# Side chain by side chain: a minibinder against a DUF465 protein

The target is a DUF465 domain-containing protein from Rufibacter glacialis.

Target sequence: MEEPMKDQIEVLLSRYRHEVHLYETLIRTKLDALNSEALFVNPNASQGDILEFLECKVKIHLLYTVIRDLETTLGHHT

Starting binder: MLSEEELSKKDAIEIAEEMVEANDEMLRKNRKDVEEAFKNDPDLLEHVAKNLLKIVGKEFPDTEGISEDDFDEFFESLLGE

This is the structural model for those sequences.
């Protein structure tokens, strides 16, 4: 209880790492759907999956950036 | 009451939360514009799909695609408008 900001940072890190895992799992599901021959040759059927994939990639990239910054704040990097 | 070190941590927390919220808002705002662009340009949709499969499907060796530079340029265009 002596380091309330450290505790809050660790809660955020746990949450953001969990979210990365969820989005990476979702990306794999979308990648499997996009790799399906039927979905790839039908662009209208794939549009939603492509958009969700793009959004997952953007979110994962942003989350890794935030995770790295919080880890640095805790002193994990020079 | 907060030390200089604790103020720095507080700032990092606020920045992190603001970045996540801004990213979520940007994705929500851009969704409709991207959907409309894909509807109006089916060749763009195919190009993006092939690019994405190449970038993320490095685990999928059968994927044909274009360079990472082309994907990064398109990706930034979707985010930076």
């Amino acid at each position: 209880m002596e380091e309330p900001m450290k505790d809050q940072i660790e809660v955020l890190l746990s949450r953001y790492r969990h979210e990365v895992h969820l989005y990476e799992t979702l990306i794999r599901t979308k990648l499997d759907a996009l790799n399906s021959e039927a979905l790839f040759v039908n662009p209208n059927a794939s549009q939603g999956d492509i958009l969700e994939f793009l959004e997952c990639k953007v979110k994962i990239h942003l989350l890794y950036t935030v995770i790295r910054d919080l880890e640095t704040t805790l002193g994990h990097h020079t | 009451m907060l030390s200089e070190e604790e103020l720095s941590k507080k700032d990092a927390i606020e920045i992190a939360e603001e970045m996540v919220e801004a990213n979520d808002e940007m994705l929500r705002k851009n969704r409709k514009d991207v959907e409309e662009a894909f509807k109006n340009d089916p060749d763009l949709l195919e190009h993006v799909a092939k690019n994405l499969l190449k970038i993320v499907g490095k685990e999928f060796p059968d994927t044909e695609g274009i360079s990472e530079d082309d994907f990064d340029e398109f990706f930034e265009s979707l985010l930076g408008e």

All structures and binding outcomes here are computed predictions, with no affinity measurements behind them.

## The binder's first and third helices

The first mutant combines E6K, K9R and A16I and is predicted to bind far worse than the starting design, our initial reference. In the binder's first helix, E6 originally touches target M5, K9 lies against target M5, I9 and T73, and A16 meets target L70. The mutant cannot be placed reliably on the target, so added positive charge and added bulk both remain suspects.

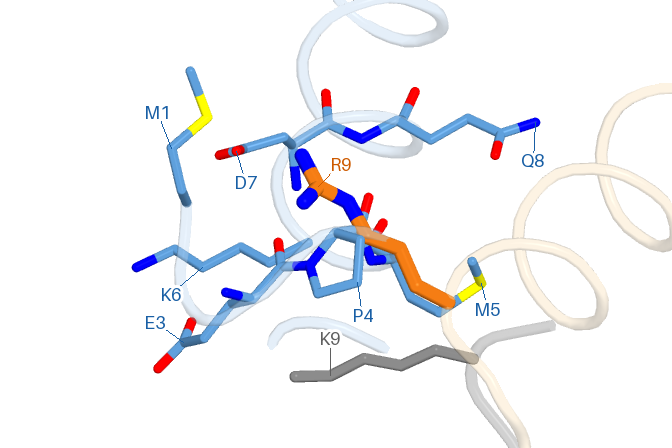
K9R near target E3, M5 and K6, overlaid on the reference pose, with the old side chain gray, the new one orange and target residues blue. Each close-up shows one of several predicted models, with close polar atoms joined by dashes; the discussion ignores those that don't recur across predictions.

With E68A, F71Y and F75L in the third helix, the modelled interaction gets stronger. Binder F75 lay against target L54, K57 and V58. L75 gives that up, but Y71 reaches L54 and V58, where F71 had no stable contact. Position 68 stays uninvolved. In the binder's loop, I66 gains a backbone hydrogen bond with target K57, and S67 meets target H61. This rearrangement may explain the gain, though no replacement is tested alone. All three enter the reference.

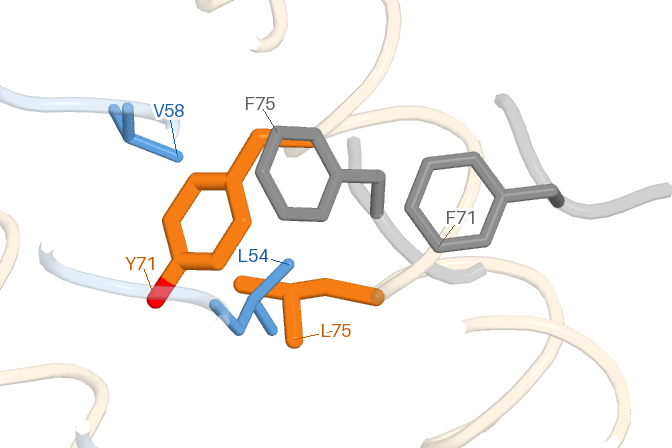
F71Y and F75L beside target L54 and V58, with the old binder overlaid on the new pose.

V34G, in the first helix, leaves predicted binding about the same. Valine rests on target L51, whereas glycine only grazes it, and binder E35 loses its L51 contact too. That packing appears dispensable, but without a gain the reference keeps V34.

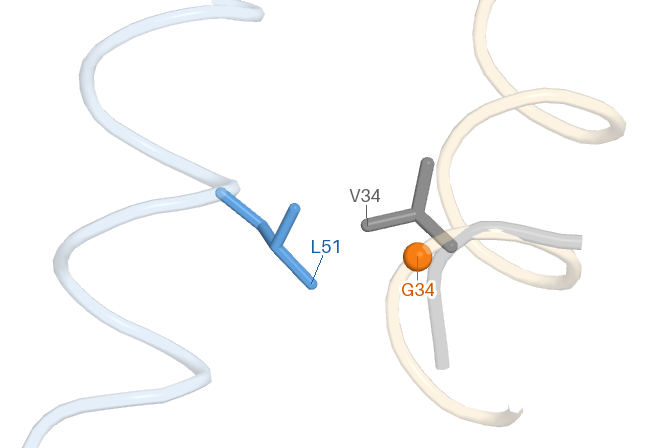
V34G beside target L51.

A16F makes the modelled interaction far weaker. In the reference, this first-helix alanine sits against target V66 and L70; with phenylalanine, no dependable binding mode emerges. A methyl group probably fits where a ring cannot, which would also be consistent with the earlier mutant containing A16I.

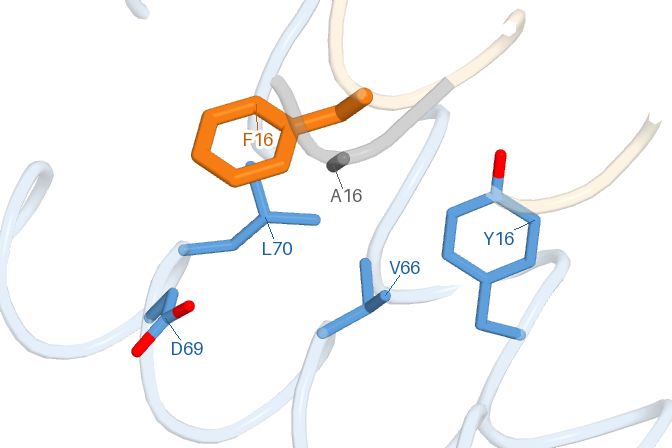
A16F among target Y16, V66, D69 and L70.

## The second helix and its neighbours

The mutant carrying L52V, T63D and Y71E is predicted to bind about as well as the reference. In the second helix, the shorter V52 keeps target F53 and L54 but loses L34 and I50. Loop position 63 goes from marginal contact to none that persists. E71 trades packing on target L54 and V58 for a salt bridge with K57, while binder I66 loses its hold on that lysine. Gains and losses may cancel, and nothing is carried forward.

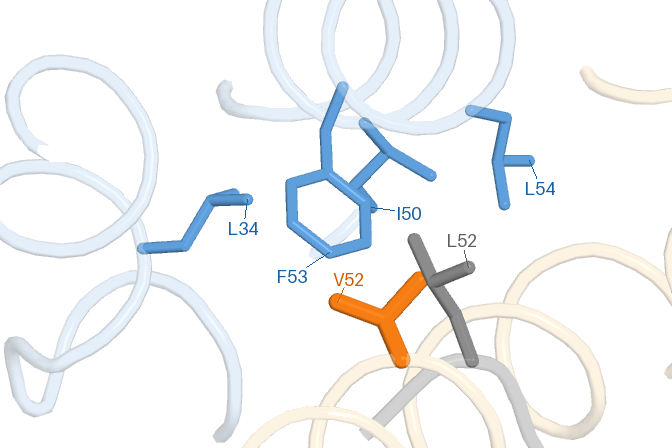
L52V with target L34, I50, F53 and L54.

L53D also leaves the modelled interaction essentially unchanged and is not kept. The second-helix leucine touches target L34 and F40, while aspartate finds no lasting partner. This hydrophobic contact may matter little, or new packing by binder I55 and I66 on target L54 and V58, respectively, may compensate.

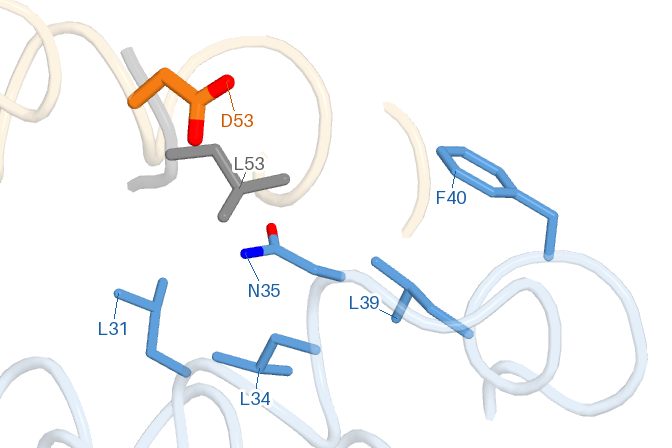
L53D near target L34, L39 and F40.

Together, K10E, L45A and Y71W are predicted to bind far worse. Binder position 10 still touches target M5, and W71 covers target L54 and V58 as tyrosine did. The visible loss is in the second helix: L45 lies against target P43, N44 and Q47, a patch alanine hardly reaches. That is a plausible cause, although the charge reversal and larger ring could contribute.

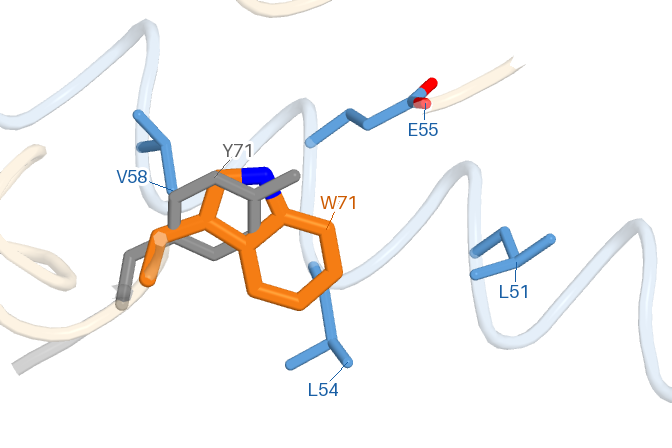
Y71W beside target L51, L54, E55 and V58.

The next mutant has I13W, L45H and S67N, and its modelled interaction is much weaker. On the first helix, W13 keeps isoleucine's contacts with target Q8, I9 and L12 and adds M5. The more polar H45 exchanges target N44 for I50, and loop residue N67 lets go of target H61. Much of the packing survives, so contacts alone do not explain so large a drop.

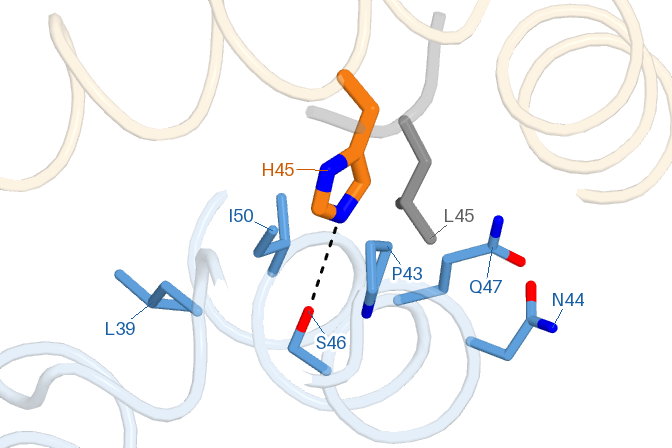
L45H near target P43, N44, Q47 and I50.

Predicted binding falls sharply with E6F, R31Y and L52M. In the reference, binder E6 touches target M5, R31 forms a salt bridge with target E55, and L52 sits among target L34, I50, F53 and L54. Tyrosine cannot reproduce that charge pair, but the mutant's placement is too uncertain to assign blame.

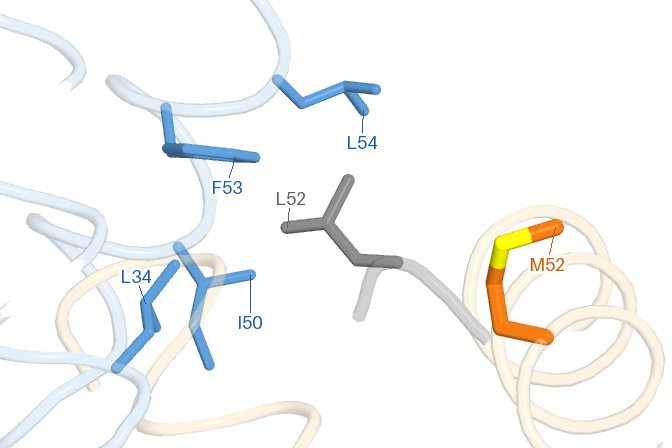
L52M overlaid on the reference pose, with target L34, I50, F53 and L54.

## The middle of the first helix and the loop contacts

S8Q, N23V and T63Y yield a mutant predicted to bind worse. On the first helix, Q8 brushes target T73 where serine had no regular contact, and V23 touches target L62 just as asparagine did. Loop position 63 swaps glancing contacts with target E24, I60 and Y64 for one with R28. The binder also shifts, losing the backbone hydrogen bond from its I66 to target K57. The shift may matter, since that bond disappeared earlier without a net cost.

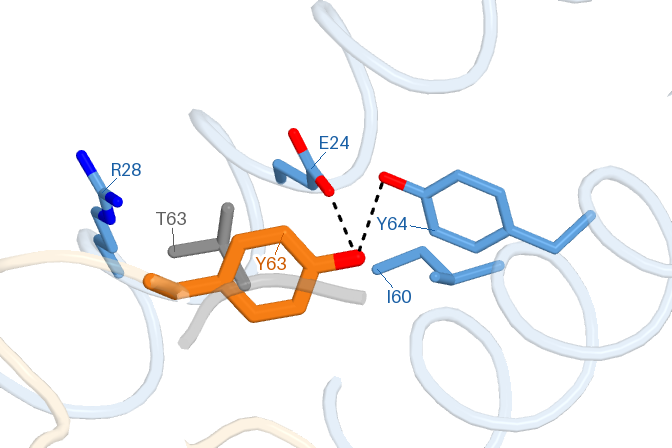
T63Y near target E24, R28, I60 and Y64, with the old binder overlaid on the new pose.

With E17S, V20W and I66M, the modelled interaction gets far weaker. In the reference, binder E17 only skims the target, V20 nestles against target Y16 and L62, and I66 holds target K57. No trustworthy arrangement is found for the mutant. Crowding by tryptophan is a reasonable guess, but the replacements cannot be separated.

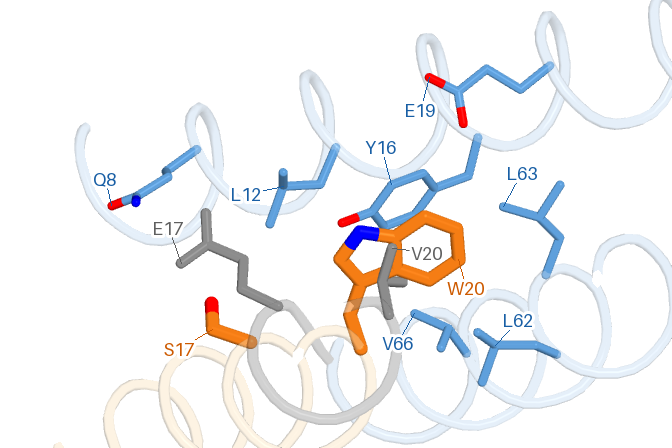
V20W and E17S near target L12, Y16, L62 and V66.

The combination of M19R, A49K and T63H is predicted to bind better. R19 exchanges methionine's packing on target L62 and V66 for a salt bridge with D69. Where A49 touched target L39, the longer K49 lies along target V41, A45 and I50 and hydrogen-bonds to the backbone of P43 and A45. Lysine suits such a loop, offering a hydrocarbon stem for packing and an amine for exposed carbonyls. H63 makes only a faint contact with target Y64. The new polar interactions probably help, though neither is isolated, and all three replacements join the reference.

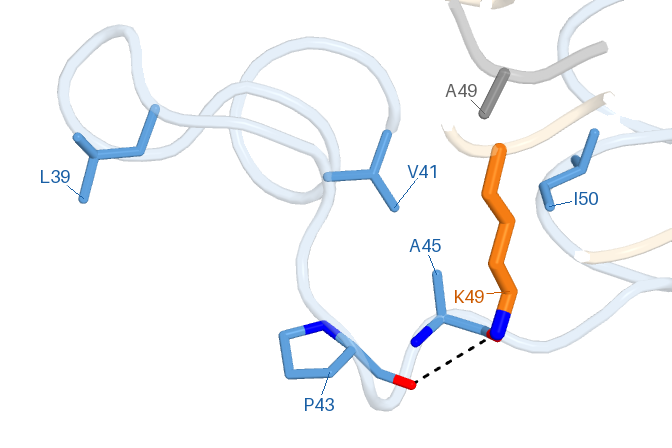
A49K with target L39, V41, P43, A45 and I50.

R19W alone is predicted to bind far worse. It removes the arginine paired with target D69, and the complex no longer has a well-defined geometry. Since uncharged methionine was accommodated here, tryptophan's rigid bulk is probably a problem beyond the lost charge.

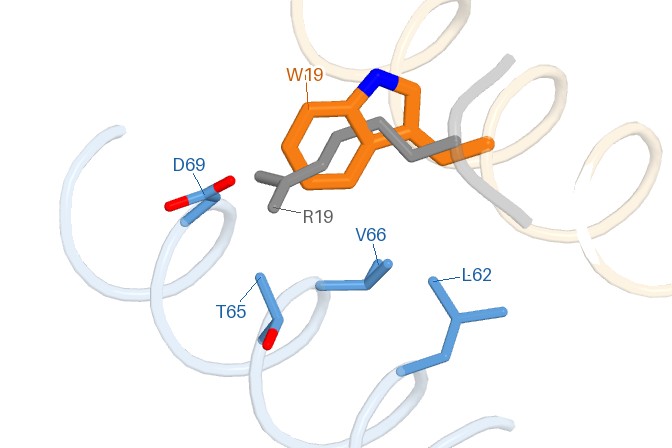
R19W beside target L62, T65, V66 and D69.

After E5D, H63T and I66V, the modelled interaction is weaker. V66 preserves isoleucine's backbone bond to target K57 and its packing on K57 and V58. Near the binder's N-terminus, the shorter D5 loses glutamate's hydrogen bond to target H77, while T63 loses a light touch on target Y64. Either loss could contribute, as could valine's smaller surface.

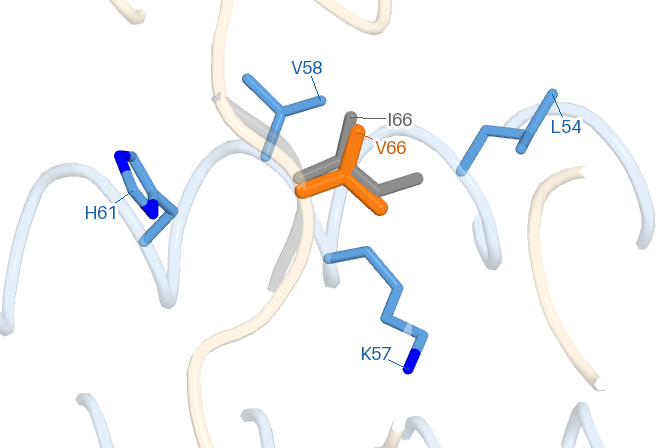
I66V near target L54, K57, V58 and H61.

F60G, in the binder's loop, strengthens the modelled interaction and becomes part of the reference. Neither phenylalanine nor glycine consistently touches the target, so the effect looks indirect. Neighbouring E59 gains a salt bridge with target K57, and binder L27 picks up target K59, although binder L52 loses target I50. Glycine's flexibility may let the loop settle with its glutamate facing the target.

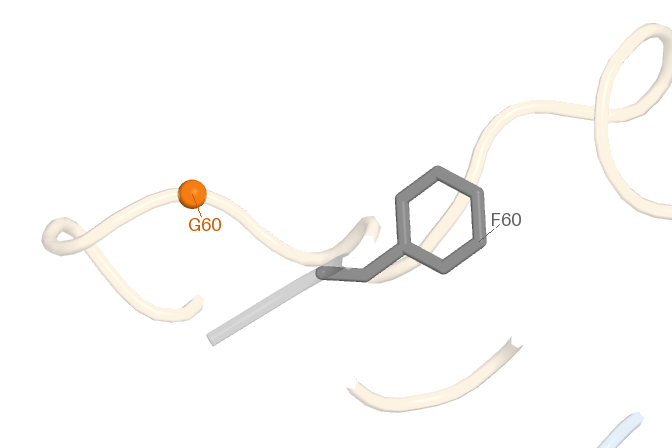
F60G, with the old binder overlaid on the new pose and no target residue close enough to draw.

V20I makes no appreciable difference to predicted binding, so valine stays. Both side chains meet target Y16 and L62, and a new contact between binder K9 and target K6 brings no evident benefit. The site seems to tolerate an extra carbon without rewarding it.

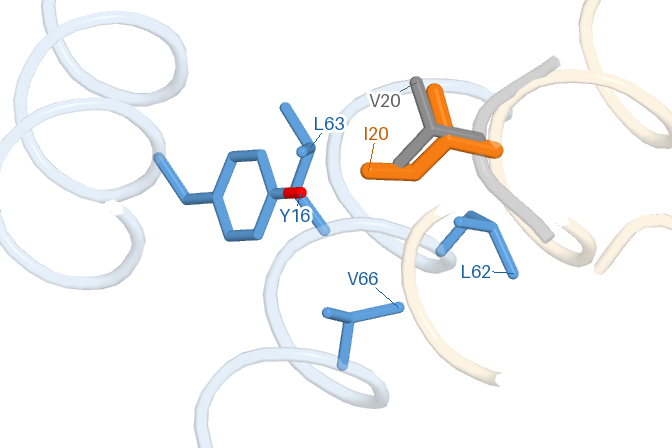
V20I among target Y16, L62, L63 and V66.

## The interface as a whole

The best design carries M19R, A49K, F60G, T63H, E68A, F71Y and F75L, and is predicted to bind far better than the starting binder.

Final sequence: MLSEEELSKKDAIEIAEERVEANDEMLRKNRKDVEEAFKNDPDLLEHVKKNLLKIVGKEGPDHEGISADDYDEFLESLLGE

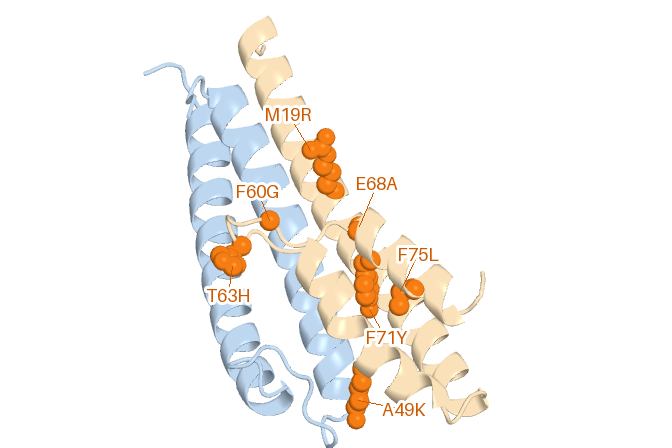
The final complex, with the target pale blue, the binder pale orange and side chains that differ from the start as orange spheres.

The predictions favor a hydrophobic stripe on the binder's first helix: I13 against target I9 and L12, a small A16 against L70, valine or isoleucine at 20 against Y16 and L62, and L27 against V58. Binder L52 and Y71 extend the packing over target L54. Leucine at 45, facing target Q47, seems worth keeping, though it was only replaced in combinations.

Around that core, the favored design uses long charged side chains with specific target partners: R19 with D69, R31 with E55, E59 with K57, and K49 with the backbone of P43 and A45. In the binder's loop, glycine is preferred over phenylalanine at 60.

The predictions argue most clearly against large aromatic replacements in the middle of the first helix, at 16 and 19 and, less certainly, at 20.